Biochemist: The binder covers a helical surface, part nonpolar and part charged, on a hemerythrin domain-containing protein from Rhodocyclales.

The target is: MRRAERLIDLSREHHGALSLARRLRRVADTPASVEALAKTVTQAWAGLGGHFAREEMDLLSELERFGELGLGARLRAEHLELRRLARNPAAWATLVRFGMLLEAHVRFEERELFPALERHWSGAPKPAELIAEAATKPTRKIAVAAGLGRTASDPRPHLSTYFTP

The starting minibinder, of 79 residues, is: NLEEEMKELEEDMKELKEIFKSDIKGFKKMLKEAKEKGDEEKVAKLISDFKKTLSQMLDQFKSIQADMAAVKAKMKKKQ

Predicted complex (target, then binder):
């Protein structure tokens, strides 16, 4: 697949996280359903907490090195909120919020965070730089966009997260 | 217990403040660079994205503050 080797295990674990998130969003506002799903969250937290810790340990220094401080801040803030909600999950509103945030968070990582890291790790120059250097044509349509033109400093990936709910 | 829960919430607030400070530092750096290049579209985009991040973090601060207030009320009720 196209996911970087360093990210494959994290990305595989996201399937389970999405499944859990969808169950939590559908929780009935009854004591029995809330109790059952709160226990599920507590049990799942052993894996999810470890998953978040590995992301922080392995990826935050990379994001800082690449100047992606905004992406790093979002990663940390969303992990903090999910961690906070998991400490006391036995309320209907808490379970729904956990599920909604967990789903949005996984999508942020898969659609914005991981692609940004993968572009930086490729080491490709910015698309505009390649177009300018190679342009002998009237337009900036050279093969820069074929993945060779991505750069470490493109802020667009985390911007599209805010425009695509 | 309530004292431990309050300590955890206070640590959450401290950590969120540090995250926000880091985000401001990165935003200021990127904004300065974009202004120096005269990239007006990037300047506008950076500001718009920072406003969204600020709104999200403010909501997160308020949520933690509400939990702290609830814990404080429970501690007062037990006194």
């Amino acid at each position: 697949m196209r996911r970087a080797e360093r990210l494959i295990d994290l990305s595989r674990e996201h399937h389970g996280a999405l499944s859990l998130a969808r169950r939590l969003r559908r929780v009935a506002d009854t004591p029995a359903s809330v109790e059952a799903l709160a226990k599920t969250v507590t049990q799942a937290w052993a894996g999810l907490g470890g998953h978040f810790a590995r992301e922080e340990m392995d990826l935050l220094s990379e994001l800082e090195r690449f100047g992606e401080l905004g992406l790093g801040a979002r990663l940390r803030a969303e992990h903090l909120e999910l961690r906070r909600l998991a400490r006391n999950p036995a309320a209907w509103a808490t379970l729904v919020r956990f599920g909604m945030l967990l789903e949005a968070h996984v999508r942020f990582e898969e659609r914005e965070l991981f692609p940004a890291l993968e572009r930086h790790w490729s080491g490709a120059p910015k698309p505009a730089e390649l177009i300018a250097e190679a342009a002998t044509k009237p337009t900036r349509k050279i093969a820069v966009a074929a993945g060779l033109g991505r750069t470490a400093s493109d802020p667009r990936p985390h911007l599209s997260t805010y425009f695509t709910p | 217990n309530l004292e431990e829960e309050m300590k955890e919430l206070e640590e959450d607030m401290k950590e969120l403040k540090e995250i926000f400070k880091s985000d401001i530092k990165g935003f200021k750096k990127m904004l300065k660079e974009a202004k120096e290049k005269g990239d007006e579209e990037k300047v506008a985009k950076l500001i718009s994205d920072f406003k969204k991040t600020l709104s999200q973090m403010l909501d997160q601060f308020k949520s933690i503050q509400a939990d702290m207030a609830a814990v404080k009320a429970k501690m007062k009720k037990k006194q």

How do they meet?

Structural biologist: All structures and outcomes here are computed, and no design has been made or measured. The binder's first helix lays Leu16 and Ile19 across target Ala73, Ala77 and Leu80, while Glu8 and Asp12 pair with target Arg87. Its second helix brings Ser63, Ile64 and Asp67 to target Arg84. Each mutant is built on and compared with the reference, the best design so far.

Biochemist: What does Gly26→Arg/Lys37→Ser do in the first helix?

Structural biologist: It is a large predicted loss. Gly26 only grazes target Leu69, whereas arginine rests against it and the binder shifts. Position 37 makes no lasting contact either way. A long side chain at 26 may displace the helix, but the swaps aren't separated.

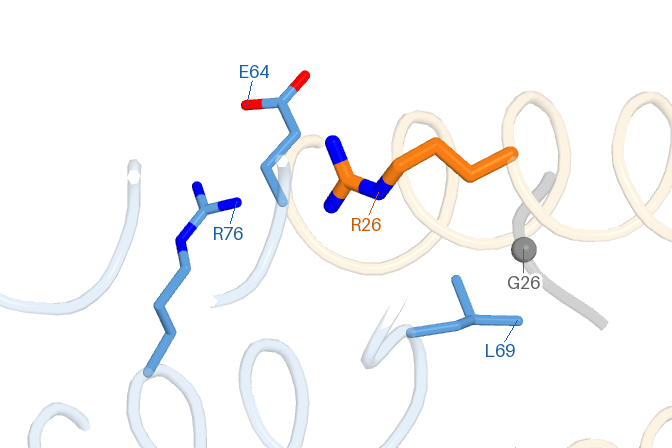
Gly26→Arg near target Glu64, Leu69 and Arg76, with old side chains gray, new ones orange and target residues blue. Throughout, dashed lines are the polar contacts of just the one model drawn; the discussion ignores those that don't recur across predictions.

Biochemist: And Ser22→Gln/Ser63→Asn, one in each helix?

Structural biologist: The prediction is essentially unchanged, so the reference stays. The longer Gln22 reaches target Arg76 with a hydrogen bond, while Asn63 gives up serine's bond to target Arg84. The two effects may cancel.

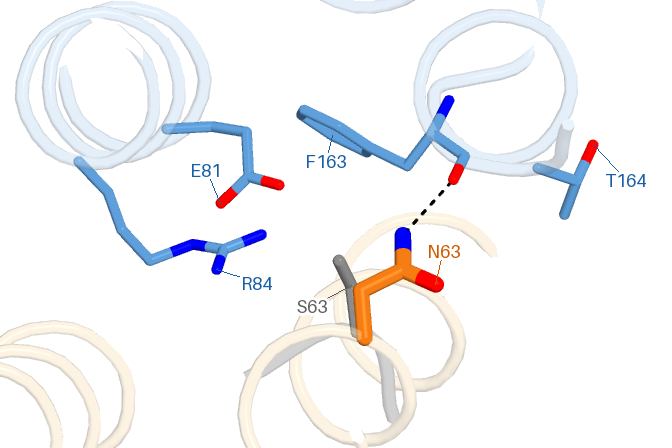
Ser63→Asn near target Glu81, Arg84 and Phe163.

Biochemist: What about Glu15→Asp/Leu16→Val in the first helix?

Structural biologist: That is computed to be strongly unfavorable. Both positions touch target Leu80 before and after, so the contacts alone don't explain it. Shorter side chains may cover that leucine less well, and both new residues are poorer helix formers.

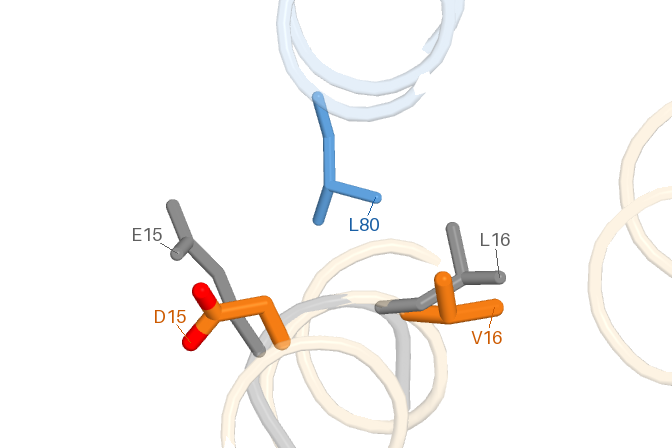
Glu15→Asp/Leu16→Val beside target Leu80.

Biochemist: How does Thr53→Trp/Ile64→Asp fare in the second helix?

Structural biologist: The predicted loss is large, and the binder can't be placed reliably. Thr53 has no stable contact, but Ile64 lies against target Arg84. Aspartate removes that nonpolar support and tryptophan adds bulk, so either could be responsible.

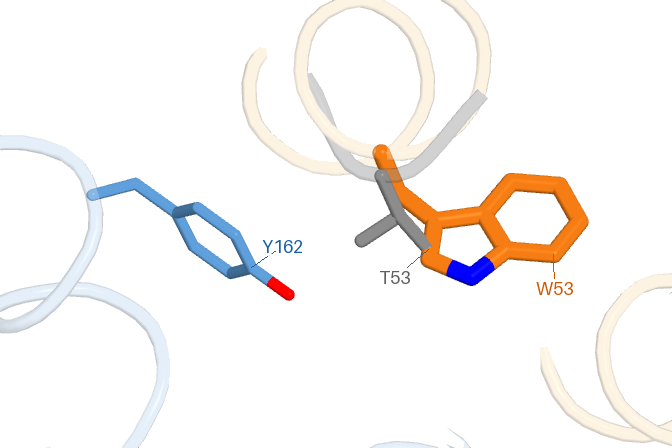
Thr53→Trp near target Tyr162, with the mutant overlaid on the reference.

Biochemist: Take Glu18→Asp/Ser22→Gln, both in the first helix.

Structural biologist: A predicted gain, and it becomes the reference. Glu18 holds nothing, whereas Asp18 forms a salt bridge with target Arg76. Gln22 goes well beyond serine's glancing contact, hydrogen-bonding to target Arg76 and the Leu69 backbone and lying against Leu69 and Ala73. Binder Lys25 also settles on that leucine. Acid and amide plausibly cooperate around the arginine.

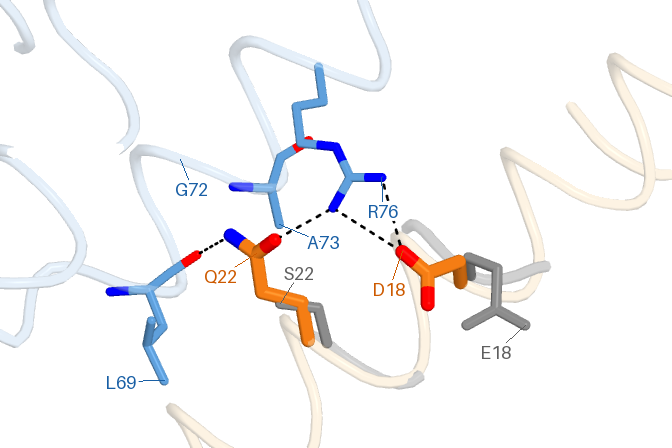
Glu18→Asp/Ser22→Gln with target Leu69, Ala73 and Arg76.

Biochemist: What comes of Glu8→Asp/Leu16→Ile in that same helix?

Structural biologist: It is computed to be about neutral, and isn't kept. Asp8 retains the salt bridge to target Arg87, and Ile16 still covers target Leu80. At target Arg84, binder Asp12 gains a salt bridge as Leu9 lets go.

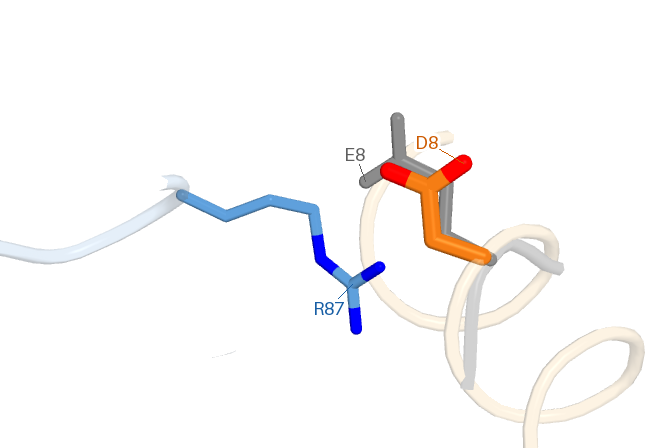
Glu8→Asp beside target Arg87.

Biochemist: And Gln22→Glu/Gln56→Phe, spanning both helices?

Structural biologist: Again, little predicted change, and the reference stands. Glu22 loses glutamine's hydrogen bonds, and Asp18 parts from target Arg76. Position 56 moves from target Leu159 and Phe163 to Ala77, Glu78, Glu81 and Leu101. The ring's packing may offset the damage in the first helix.

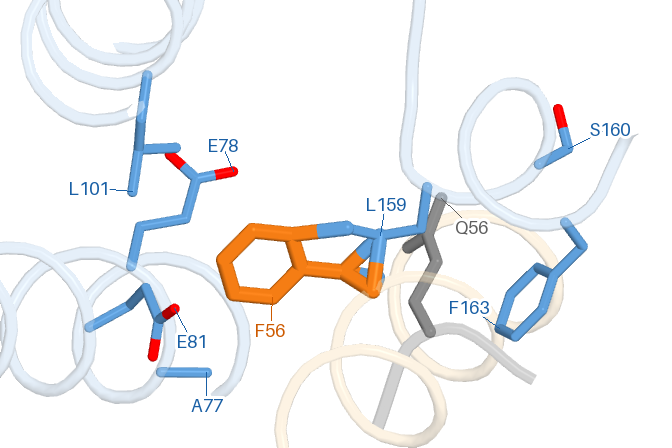
Gln56→Phe among target Ala77, Glu78, Glu81 and Leu101.

Biochemist: Suppose the pair is Gln22→Glu/Lys25→Tyr.

Structural biologist: This one is computed to be unfavorable. Glu22 forms a salt bridge with target Arg76, but Asp18 loses its own, and Tyr25 fails to keep lysine's contact with target Leu69. Glutamate also lacks the amide hydrogens glutamine donates to that leucine's backbone, which may make it a poorer fit.

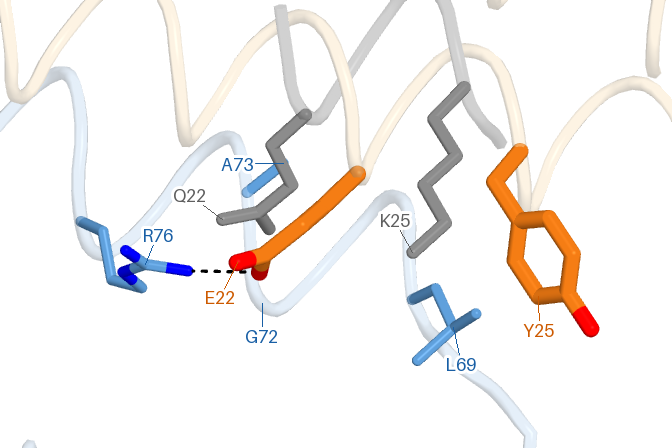
Gln22→Glu/Lys25→Tyr near target Leu69, Ala73 and Arg76.

Biochemist: What happens with Leu9→Thr/Asp59→Glu, one per helix?

Structural biologist: A predicted loss. Leu9 leans on target Arg84, and the smaller, polar threonine doesn't. Position 59 goes from brushing target Phe163 to no lasting contact. Binder Asp12 picks up Arg84, but Gln22 loses its backbone bond, so the cost may lie partly in the shifted helix.

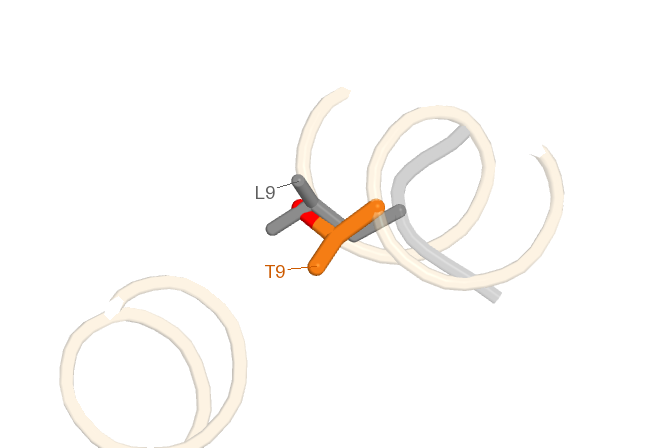
Leu9→Thr, with the reference overlaid on the mutant.

Biochemist: How about Glu8→Asp/Gly26→Leu in the first helix?

Structural biologist: It is computed to be highly unfavorable. Asp8 keeps target Arg87. Leu26 presses on target Leu69, which glycine scarcely meets, and Gln22 comes away from target Leu69 and Ala73. Since Asp8 appears in a neutral mutant and Arg26 in another large loss, I suspect bulk at 26.

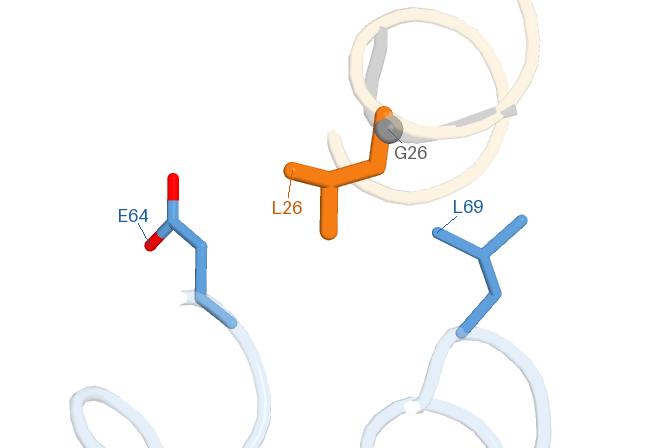
Gly26→Leu near target Glu64 and Leu69.

Biochemist: And Ile64→Val/Asp67→Gly in the second helix?

Structural biologist: The prediction is a loss. Valine hardly reaches target Arg84, where isoleucine packs, and glycine removes the salt bridge to it. Binder Asp18 and Gln22 also lose contacts, suggesting that this anchor helps position the whole binder.

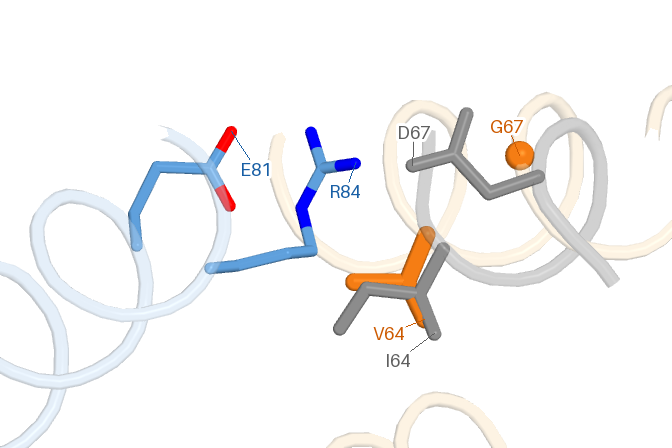
Ile64→Val/Asp67→Gly near target Glu81 and Arg84.

Biochemist: What of Met57→Thr/Ile64→Met, also in the second helix?

Structural biologist: That is computed to be unfavorable too. Thr57 loses methionine's faint contacts with target Ala73, Ala77 and Phe163, while Met64 keeps target Arg84 and adds Leu80. The contacts offer no clear explanation.

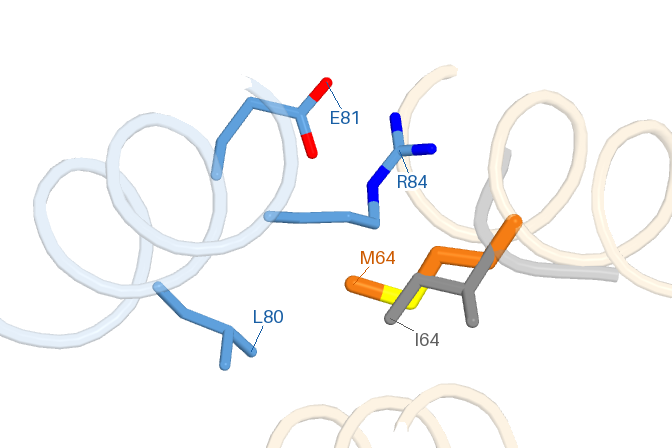
Ile64→Met with target Leu80, Glu81 and Arg84.

Biochemist: Consider Glu5→Gln/Leu16→Ile in the first helix.

Structural biologist: It is computed to be favorable, and is the new reference. Gln5 drops a marginal contact with target Asn88, and Ile16 stays on target Leu80. Binder Asp12 takes over from Leu9 at target Arg84, adding a salt bridge. That exchange also occurs in the neutral Ile16 mutant, so it can't by itself explain the gain.

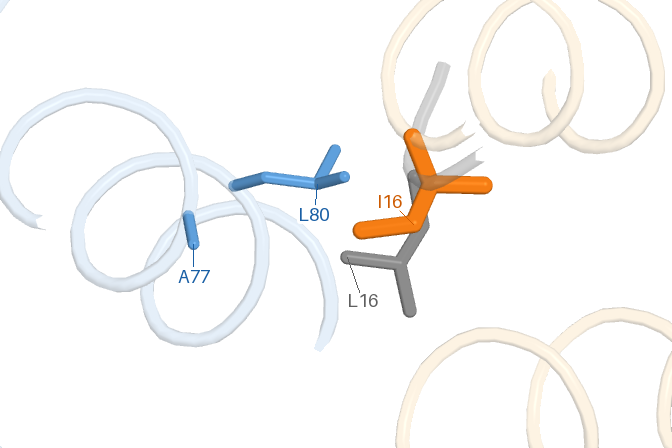
Leu16→Ile beside target Ala77 and Leu80.

Biochemist: What does Lys29→Leu/Ser63→Tyr give across the two helices?

Structural biologist: A predicted loss. Leu29 just brushes target Leu69, where lysine has no stable contact. Tyr63 replaces serine's hydrogen bond to target Arg84 with packing against it and Arg97, while binder Asp12 and Ile64 both lose Arg84. The ring may crowd them out.

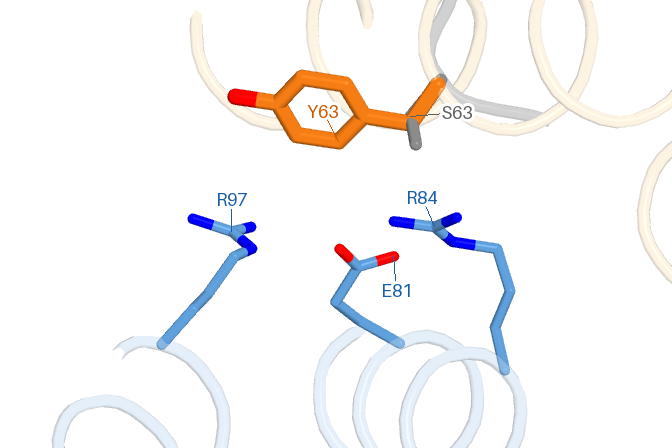
Ser63→Tyr among target Glu81, Arg84 and Arg97.

Biochemist: And Asp12→Trp/Ile64→Trp, again one per helix?

Structural biologist: The predicted loss is severe, with no trustworthy placement of the binder. In the reference, Asp12 pairs with target Arg84 and Arg87, and Ile64 supports Arg84. The tryptophans remove a complementary charge and probably overfill that space.

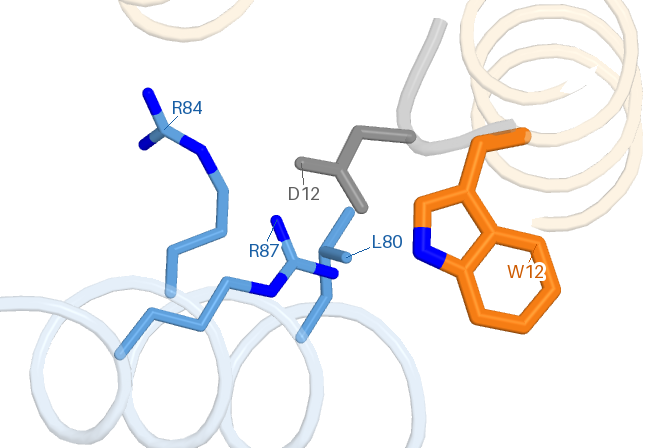
Asp12→Trp near target Leu80, Arg84 and Arg87, with the mutant overlaid on the reference.

Biochemist: What about Glu15→Ala/Ile19→Tyr in the first helix?

Structural biologist: It is computed to be very unfavorable, and the binder sits differently. Ala15 loses glutamate's salt bridge to target Arg76 and its packing on Leu80. Tyr19 keeps target Arg76 but leaves Ala73 and Ala77. That shallow alanine patch may suit isoleucine better than a long ring.

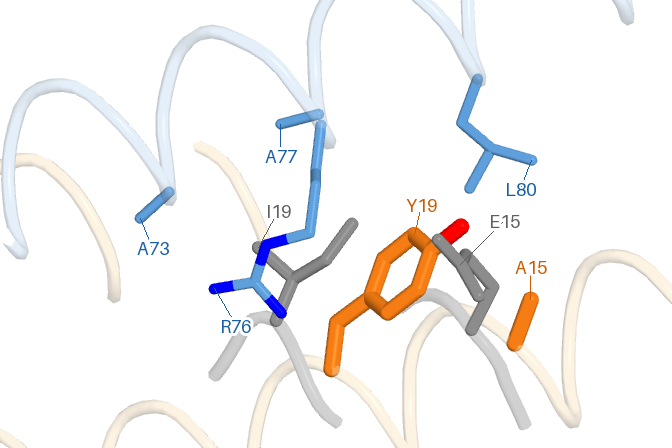
Glu15→Ala/Ile19→Tyr with target Ala73, Arg76, Ala77 and Leu80.

Biochemist: How does Gln56→His/Gln60→Val do in the second helix?

Structural biologist: It brings a predicted gain and is kept, with the binder in a different orientation. Gln56 has no lasting contact in the reference, whereas His56 rests against target Arg74 and hydrogen-bonds to it. Val60 trades glutamine's bond to the backbone of target Ala77 for packing on Ala77 and Glu81. Together they may seat this helix more snugly.

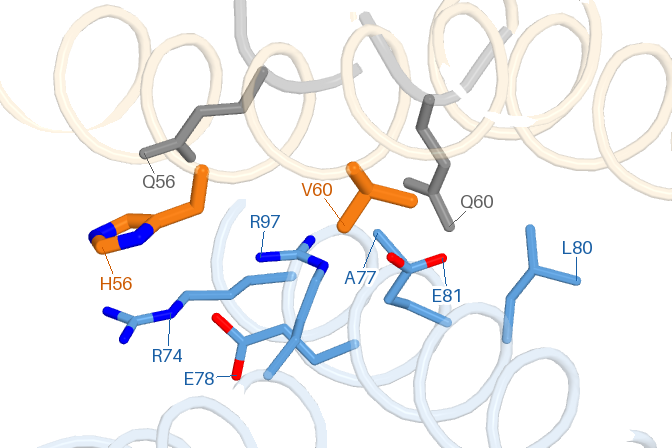
Gln56→His/Gln60→Val with target Arg74, Ala77 and Glu81.

Biochemist: Which design is best overall?

Structural biologist: That one, a large predicted gain over the start, with a confidently modelled interface. It carries Glu5→Gln/Leu16→Ile/Glu18→Asp/Ser22→Gln/Gln56→His/Gln60→Val.

Its sequence is: NLEEQMKELEEDMKEIKDIFKQDIKGFKKMLKEAKEKGDEEKVAKLISDFKKTLSHMLDVFKSIQADMAAVKAKMKKKQ

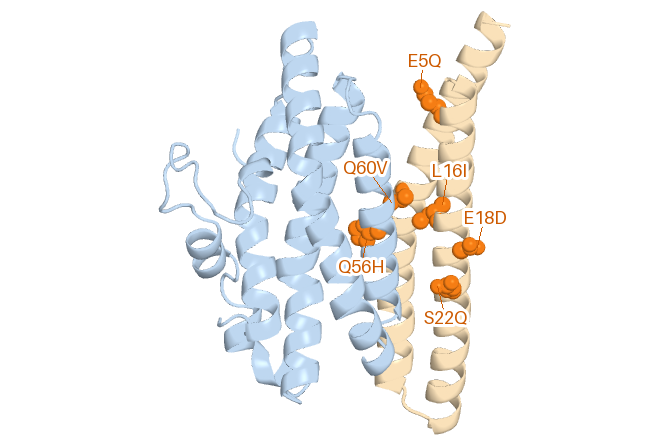
The final complex, with the target pale blue, the binder pale orange and the changed side chains as orange spheres.

Biochemist: So what does this target want from a binder?

Structural biologist: The predictions favor medium-sized aliphatic side chains at binder positions 16, 19 and 60, over target Ala73, Ala77 and Leu80, with Glu15 alongside. They favor acids at 8 and 12 for target Arg87, and Leu9, a small hydrogen-bonding Ser63, Ile64 and Asp67 around target Arg84. Gln22 suits target Arg76, although Asp18's salt bridge there doesn't persist in the final model. His56 suits target Arg74, and binder Lys52 and Asp59 pair with target Glu112 and Arg97.

They disfavor bulk at 26, large rings at 12, 19, 63 and 64, and trimming the side chains at 15 and 16 or around target Arg84. Because the swaps come in pairs, each single-position preference remains an inference.